Mutating an antibody Fv against a TonB C-terminal domain-containing protein

The target is a TonB C-terminal domain-containing protein from Mucilaginibacter.

Target sequence: MKRIIFIIALISLYSCAFAQKKDAGTKAQPKRELPAPFKGGIDTLFQFFKDNLTVSPQIIKAKATGLAMFKLTVDSKGMITSIVVYYADDYLLTQPAIDALRRTNGKWVIPSEVSSYDFIVQFSFNYKPDTSIRPAALKAILDYYQHHSPINATDQVPLNYATLLPTIIVNYE

The site spans a helical surface and neighboring strand and loop residues, mixing hydrophobic and charged side chains.

Starting antibody Fv: VH: QVQLQESGPGLVKPSQTLSLTCSFSGFSLSKGEEGVGWIRQPSGKGLEWLAHIYPYDYKNYNPSLKSRLTISKDTSKNQVSLKITSVTAADTAVYFCAHFILTITGLRYWGQGTLVTVSS VL: DIQMTQSTSSLSASVGDRVTITCRASQSVNGLVNWYQQKPGKAVKLLIYYTSNLQSGVPSRFSGSGSGTDYTLTISSLQQEDFATYFCQQSFSSPWTFGQGTKLEIK

This is the structural model for those sequences.
Amino acid sequence: MKRIIFIIALISLYSCAFAQKKDAGTKAQPKRELPAPFKGGIDTLFQFFKDNLTVSPQIIKAKATGLAMFKLTVDSKGMITSIVVYYADDYLLTQPAIDALRRTNGKWVIPSEVSSYDFIVQFSFNYKPDTSIRPAALKAILDYYQHHSPINATDQVPLNYATLLPTIIVNYE
Amino acid sequence: QVQLQESGPGLVKPSQTLSLTCSFSGFSLSKGEEGVGWIRQPSGKGLEWLAHIYPYDYKNYNPSLKSRLTISKDTSKNQVSLKITSVTAADTAVYFCAHFILTITGLRYWGQGTLVTVSS
Amino acid sequence: DIQMTQSTSSLSASVGDRVTITCRASQSVNGLVNWYQQKPGKAVKLLIYYTSNLQSGVPSRFSGSGSGTDYTLTISSLQQEDFATYFCQQSFSSPWTFGQGTKLEIK
Repeated sequence: MKRIIFIIALISLYSCAFAQKKDAGTKAQPKRELPAPFKGGIDTLFQFFKDNLTVSPQIIKAKATGLAMFKLTVDSKGMITSIVVYYADDYLLTQPAIDALRRTNGKWVIPSEVSSYDFIVQFSFNYKPDTSIRPAALKAILDYYQHHSPINATDQVPLNYATLLPTIIVNYE
Repeated sequence: QVQLQESGPGLVKPSQTLSLTCSFSGFSLSKGEEGVGWIRQPSGKGLEWLAHIYPYDYKNYNPSLKSRLTISKDTSKNQVSLKITSVTAADTAVYFCAHFILTITGLRYWGQGTLVTVSS
Repeated sequence: DIQMTQSTSSLSASVGDRVTITCRASQSVNGLVNWYQQKPGKAVKLLIYYTSNLQSGVPSRFSGSGSGTDYTLTISSLQQEDFATYFCQQSFSSPWTFGQGTKLEIK
């Protein structure tokens, strides 16, 4: 039985506060705070991925590790209209992340003044075996990095209305 | 523009292996999030997803048929192959290949289909 | 496996009519439903993904809606070229299953 251990990384370092200064041309300064991006808040979002992301047998067999980054476009009803693979250390990492992202359909919250909004969502997959086999795990991770095939999307330019979410940590054994 | 064309044997005897080829143009299996899927439609019946393949040889199979299915690609020829072993009359159908889009788990452009009849 | 049921196998309508085709999932599919159009002698094509998003090049008279287990495809003003068979598909859980189809015929 495979266990999925989520450790939430606390890297929400780059909220796009810088870009918000220019949008309030005719009204009071845009002092409105962005809504929590997920129904129920950030803790609900992390719990959702803990419950809905299943590491594939192919990932477990390969001991695949690395990042997968997506641009998620959402409408005013919280519905997904687009998912784009921005970057992945291995194509193998994209499928379970996309499956979990698609299941978030209807659960997003965007600012009320826009009809569409982008989120940058990043997953970090880490092979974390039992301590007793850690030296073999390090070798497996190094062997994996020598053979993985990175992916870059053609549409990587950041949009004016985008929020970078904290990294979703996916630890598996 | 994306185009796909199936080719197959037309008639196959029970217990033999059915081999199908999809030739496509307008996209590549060398990189990205585009793939090729196989779907079948028995006469007067609904559609059944069989398998799909992505760049870098990533594959998914319908679990109920997985033991009998093999999907493979030849990226240089823009071809995808599907094999179904130990066929029976229940495998009689029109077989389609289609342009698979990972992010919607959907089939954007389809071939015209090829009829395969399993008969003794 | 999630069953997708299109309870109406055939529907007759005239050019200009508003047509609604329904699809029911055996469990909630969280809005992950795609719609396809199949015409004799033509390639099948994707119309709508994620319940309501029009695929590029699909006329705006097509629309989709639904939630949970119940989904619909609507053609607001039927055109001659819209007589075809329509399939729903869930993309929530493998295997990604299709409805049986609804054939739209000229009245």

All structures and outcomes here are computed, and none has been checked by experiment. Antibody residues carry H: or L: for the heavy or light chain, numbered sequentially along each; target residues have no prefix. Initially, the heavy chain covers Tyr91, Gln95 and Ile98, the light chain meets Thr81, Arg103 and Asn105, and both reach Arg102. Each trial modifies the best design so far and is compared with it.

1. L:S91Y enlarges a CDR-L3 serine whose backbone hydrogen-bonds to Arg102. The variant ranks far worse and yields no reliable model of the complex. There may be too little room for a ring here.

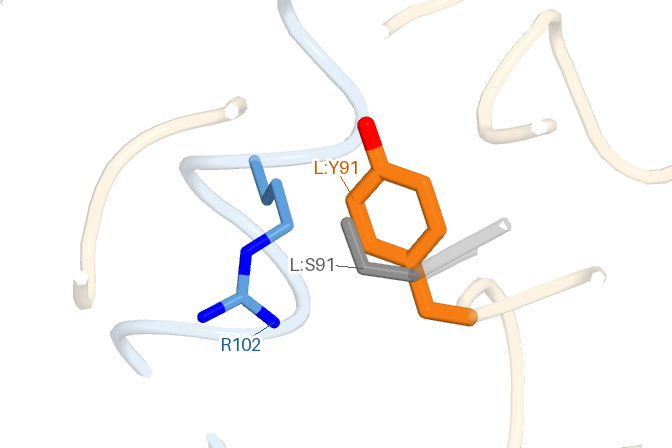
L:S91Y near Arg102, with the old side chain gray, the new one orange and target residues blue. Dashes in these pictures mark polar contacts in a single prediction; a bond that most other predictions lack is treated as absent in the text.

2. H:P55L/H:T103F/L:Y50V changes residues resting against Tyr91, Ile83, and Ile80 plus Arg102, respectively. Predicted affinity falls. The antibody shifts: H:Leu55 meets Thr94, Gln95 and Ile98, H:Phe103 stays against Ile83, and L:Val50 only grazes the target. Lost tyrosine packing may contribute, as may repulsion between H:Glu33 and the now nearby Asp155.

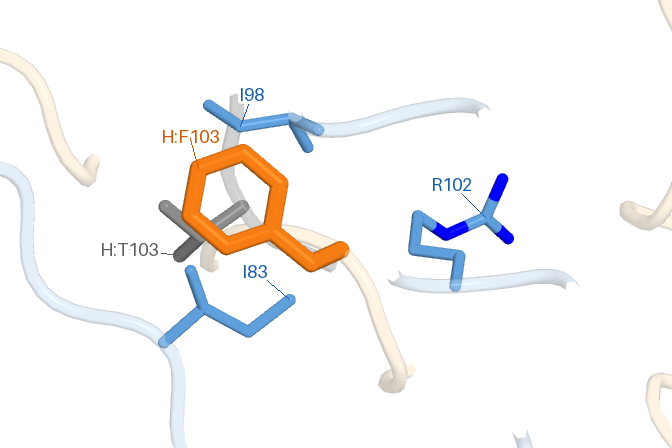
H:T103F with Ile83, Ile98 and Arg102.

3. H:Y54S/H:P55M/H:T103V replaces a tyrosine hydrogen-bonded to Gln95, the proline against Tyr91 and the threonine against Ile83. The result is far inferior by the score. Its placement is uncertain, and no single mutation can be blamed.

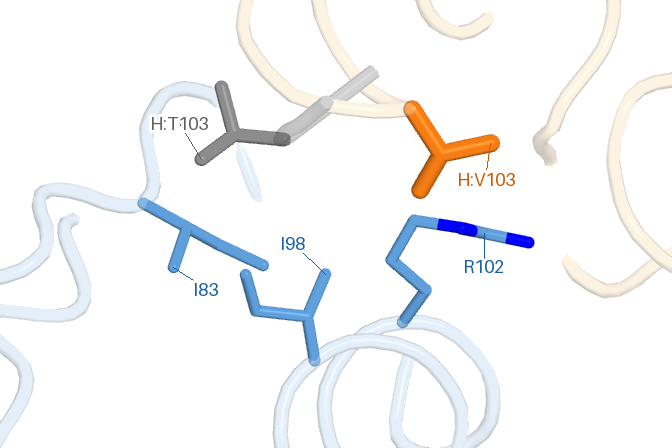
H:T103V laid onto the earlier pose, with Ile83, Ile98 and Arg102.

4. L:L32D/L:Y50L/L:F92R alters side chains that together lie against Ile80, Arg102, Arg103 and Asn105. This design is predicted to bind far worse, and no dependable structure emerges. The arginines may prefer nonpolar cover to charged neighbors.

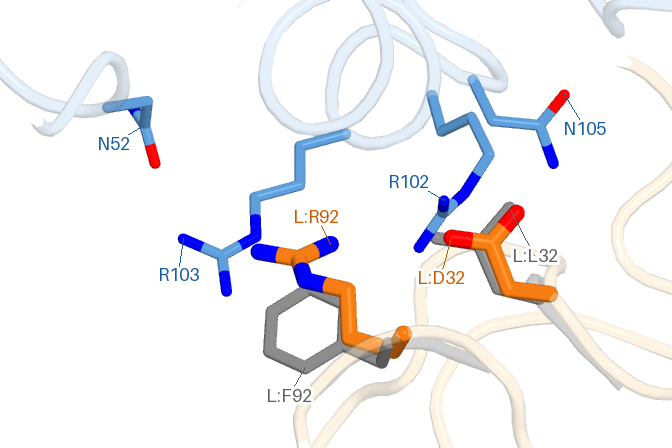
L:L32D/L:F92R laid onto the earlier pose, near Arg102, Arg103 and Asn105.

5. H:T105W/L:N30E/L:S93W replaces a threonine hydrogen-bonded to Arg102, an asparagine bonded to Asn105 and the Arg103 backbone, and a serine that brushes Arg103. The combination is computed to be highly unfavorable. It cannot be placed reliably, so crowding by the tryptophans is only a guess.

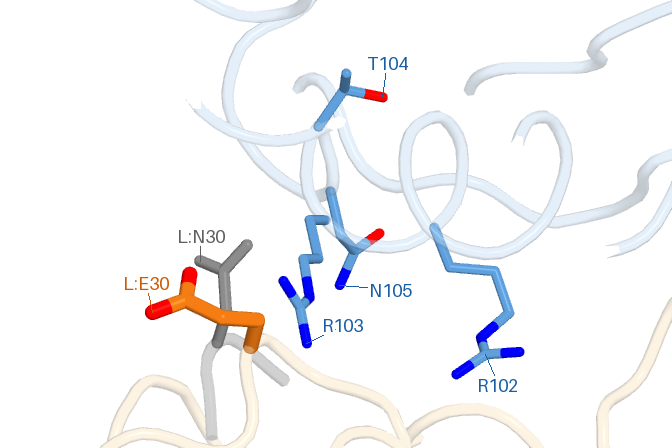
L:N30E laid onto the earlier pose, near Arg103 and Asn105.

6. H:T105I puts a hydrophobic side chain where the CDR-H3 threonine touches and hydrogen-bonds to Arg102. Predicted affinity rises, and the mutation is kept. Isoleucine preserves the packing without the bond, while L:Ser91 gains a hydrogen bond to Arg102, perhaps compensating for the missing hydroxyl.

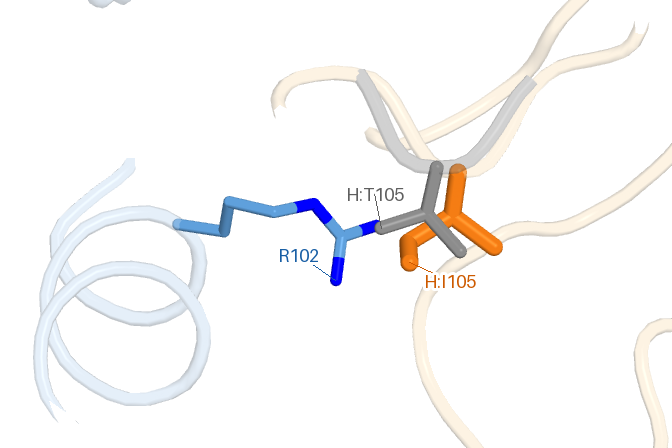
H:T105I beside Arg102.

7. H:G32R/H:L102N/H:T103E changes a glycine whose backbone bonds to Tyr91, a leucine against Gln95 and Ile98, and a threonine against Ile83 and Ile98. The design ranks far worse, with no trustworthy pose. An amide and a carboxylate probably suit the isoleucine patch poorly, though arginine could also crowd Tyr91.

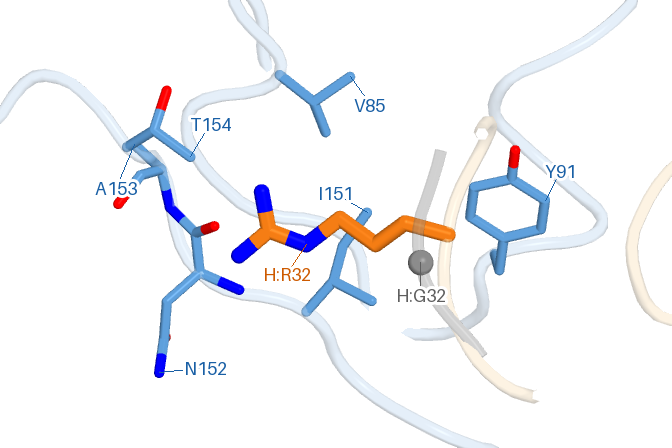
H:G32R laid onto the earlier pose, near Val85, Tyr91 and Ile151.

8. L:T51A/L:N53R/L:S94Y alters L:Asn53, which touches Thr81, and two residues without lasting target contacts. The variant is superior by the score, and all three mutations carry forward. L:Arg53 still touches Thr81 and hydrogen-bonds to the Ile80 backbone, while L:Ala51 makes no lasting contact. Both L:Tyr94 and H:Tyr58 now lie against Asp99 and hydrogen-bond to it. The longer side chains apparently reach new partners, outweighing contacts lost by L:Asn30 and L:Tyr50.

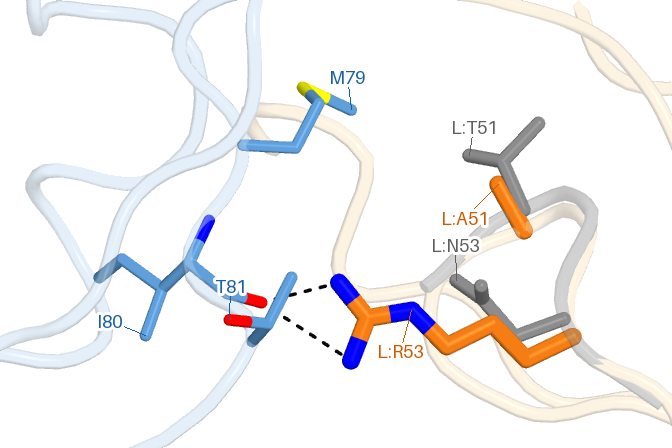
L:N53R/L:T51A near Met79, Ile80 and Thr81, with the old binder laid onto the new pose.

9. H:F100V/H:I105S shrinks a phenylalanine with no persistent target contact and the isoleucine against Arg102. The pair is predicted to bind better and joins the best design so far. H:Ser105 touches and hydrogen-bonds to Arg102, L:Tyr50 regains Ile80, and L:Arg53 forms a salt bridge with Asp75. Since threonine also offered a hydroxyl yet ranked below isoleucine, that bond alone is an unlikely explanation. H:Val100, still off the target, may help the loop settle.

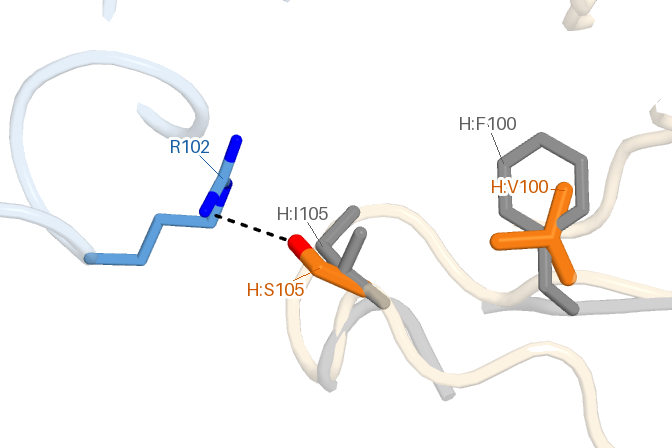
H:I105S/H:F100V with Arg102.

10. L:R53N/L:F92L replaces the arginine that engages Asp75, Ile80 and Thr81, and the phenylalanine against Arg103. The design ranks worse. L:Leu92 retains the packing and backbone bond to Arg103, but L:Asn53 only skims Ile80 and Thr81. Losing the arginine's polar contacts is a likely cost.

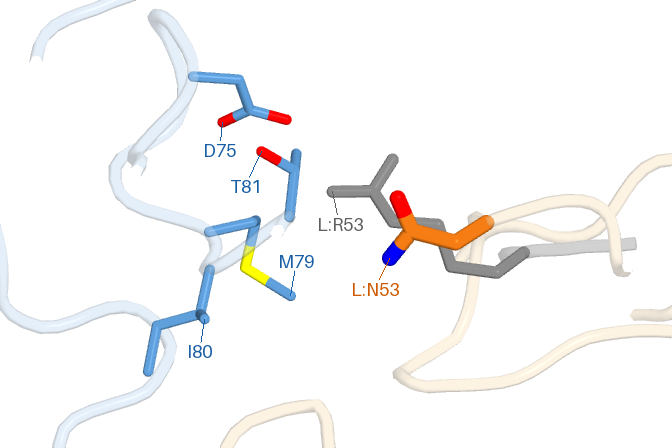
L:R53N with Asp75, Ile80 and Thr81.

11. H:D57Y/H:S105D changes an aspartate that touches Gln58 and bonds to it through its backbone, along with the serine bonded to Arg102. Predicted affinity falls sharply. H:Tyr57 keeps only the backbone bond. H:Asp105 gains a salt bridge with Arg102, but the one between L:Arg53 and Asp75 disappears. A new charge pair may not repay the cost of stripping water from it, although either mutation could be responsible.

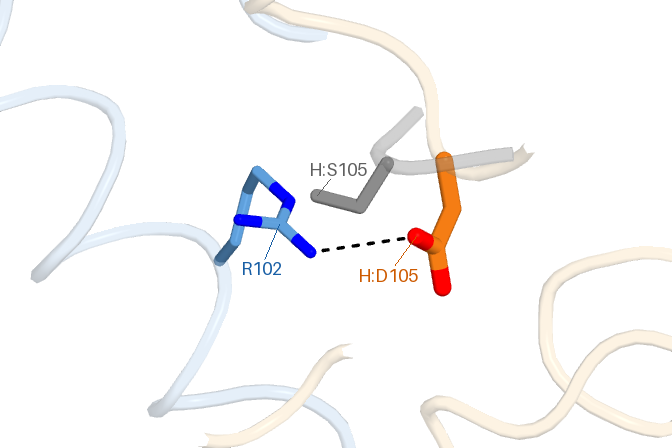
H:S105D beside Arg102.

12. H:S105K/L:Q55A/L:F92N replaces the serine at Arg102, a glutamine without stable target contact, and the ring against Arg103. The variant is far inferior by the score and has no convincing bound arrangement. Lysine may repel Arg102, and asparagine would offer Arg103 less cover.

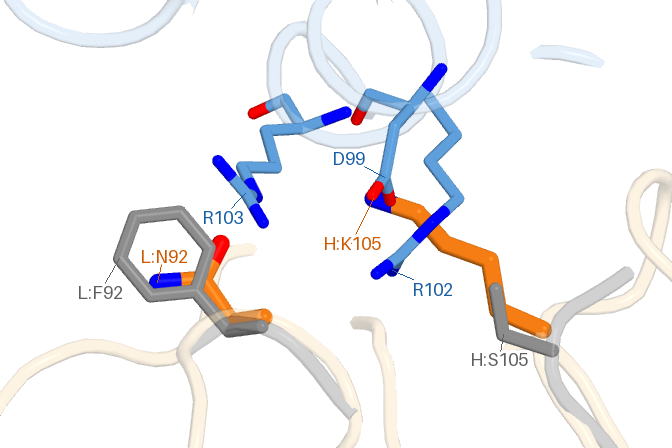
H:S105K/L:F92N laid onto the earlier pose, with Asp99, Arg102 and Arg103.

13. L:F92D places a negative charge where phenylalanine lies against Arg103 and bonds to it through its backbone. The mutation is computed to be strongly unfavorable. That bond survives, but the packing goes, as does the bond from L:Asn30 to the Arg103 backbone. This arginine seems better served by a broad ring than by an opposite charge.

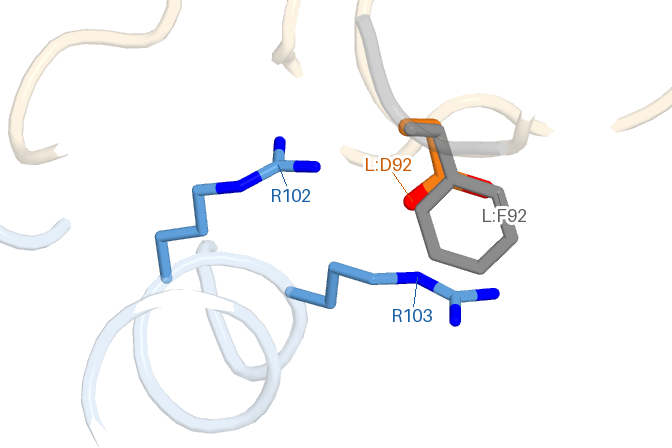
L:F92D with Arg102 and Arg103.

14. H:D57H exchanges the CDR-H2 aspartate against Gln58 for histidine. Predicted affinity is essentially unchanged, and aspartate stays. Histidine preserves both the packing and the backbone bond, suggesting that negative charge is dispensable here.

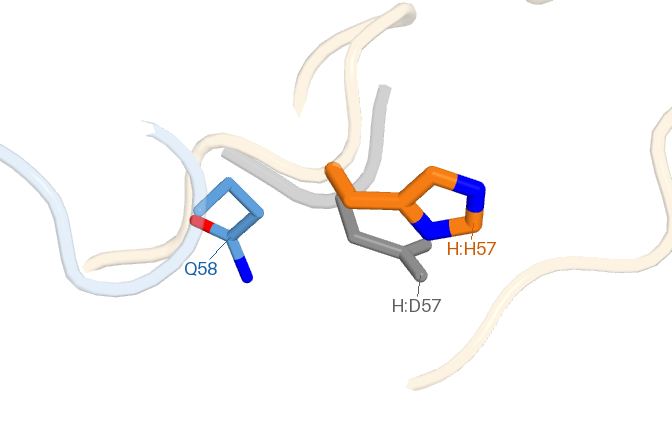
H:D57H beside Gln58.

15. H:Y58P/L:F92L removes a tyrosine spanning Ser56, Gln95, Pro96 and Asp99, and the phenylalanine at Arg103. The design is predicted to bind far worse, and its pose is unresolved. Because L:Leu92 kept its contacts in trial 10, suspicion falls on proline, which lacks the hydroxyl for Asp99 and could distort CDR-H2.

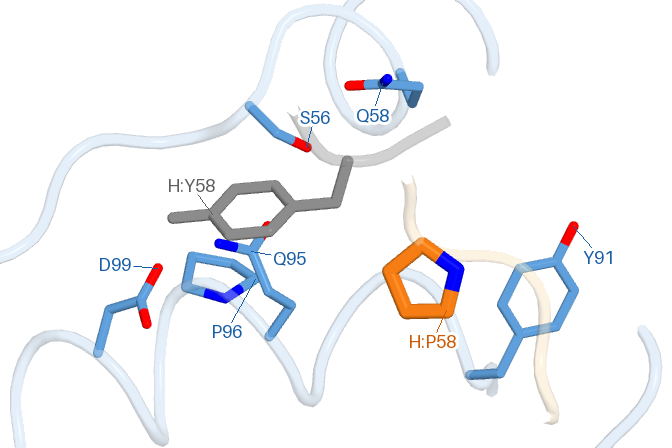
H:Y58P with Ser56, Gln95, Pro96 and Asp99.

16. L:R53N alone restores the starting residue where arginine contacts Asp75, Ile80 and Thr81. The reversion ranks worse. Asparagine holds no lasting contact with the target, so arginine contributes in its own right, probably through its reach and charge.

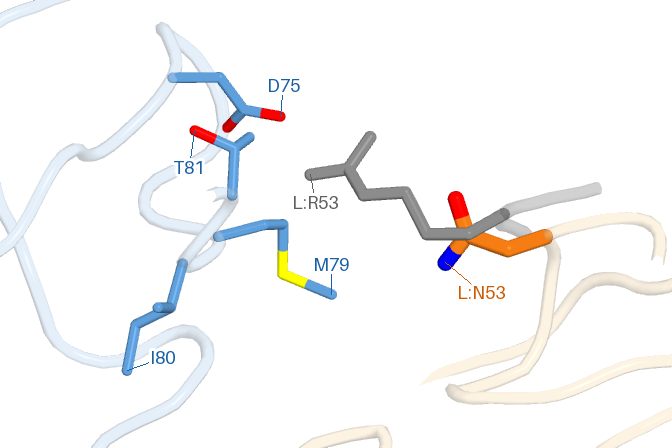
L:R53N near Asp75, Met79, Ile80 and Thr81.

17. H:L102I/L:L32G/L:Y94P changes a leucine against Gln95, Ile98 and Asp99, another against Arg103 and Asn105, and a tyrosine bonded to Asp99. Predicted affinity falls steeply, leaving no credible complex. Glycine and proline may sacrifice packing and disturb their loops; the isoleucine's effect cannot be separated.

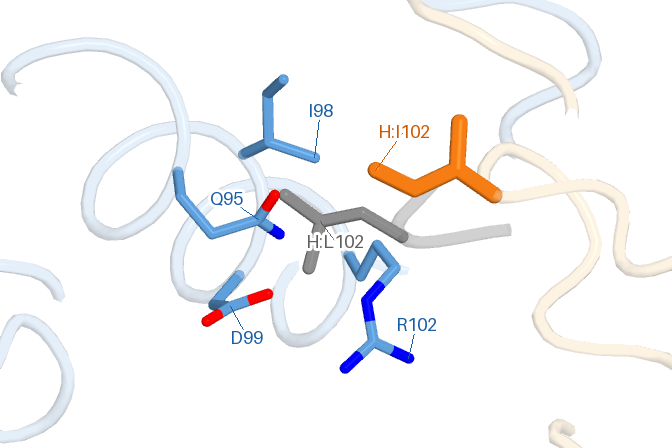
H:L102I with Gln95, Ile98, Asp99 and Arg102.

The best design overall comes from trial 9. It carries H:F100V/H:T105S/L:T51A/L:N53R/L:S94Y, ranks far better than the start, and has a confidently predicted interface.

Final sequences: VH: QVQLQESGPGLVKPSQTLSLTCSFSGFSLSKGEEGVGWIRQPSGKGLEWLAHIYPYDYKNYNPSLKSRLTISKDTSKNQVSLKITSVTAADTAVYFCAHVILTISGLRYWGQGTLVTVSS VL: DIQMTQSTSSLSASVGDRVTITCRASQSVNGLVNWYQQKPGKAVKLLIYYASRLQSGVPSRFSGSGSGTDYTLTISSLQQEDFATYFCQQSFSYPWTFGQGTKLEIK

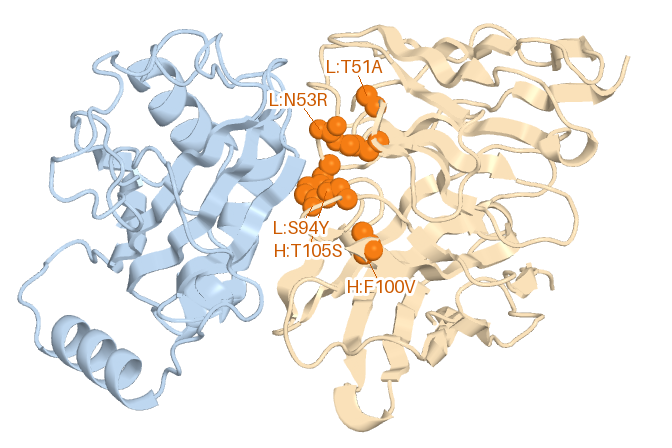
The final complex, with the target pale blue, the binder pale orange and side chains that differ from the start as orange spheres.

The predictions favor a binder that covers the helical surface with aromatic and aliphatic side chains and adds polar contacts where they reach. Single mutations support aromatic L:Phe92 against Arg103 and long, positive L:Arg53 toward Asp75 and the Ile80 backbone. Combined mutations suggest, less firmly, keeping H:Tyr58 and L:Tyr94 at Asp99, hydrophobic H:Leu102 and uncharged H:Thr103 over Ile98, and L:Leu32 against Arg103 and Asn105. Around Arg102, the predictions favor small L:Ser91 and a modest, uncharged residue at H:105, either isoleucine or, alongside H:Val100, serine. H:57 tolerates histidine.

They argue against bulky rings at L:91 or H:105, charge over the isoleucine patch, and proline in place of the tyrosines at Asp99. Nor do they reward simply pairing the target's arginines with acids: every design that introduces an acid beside Arg102 or Arg103 is predicted to bind far worse.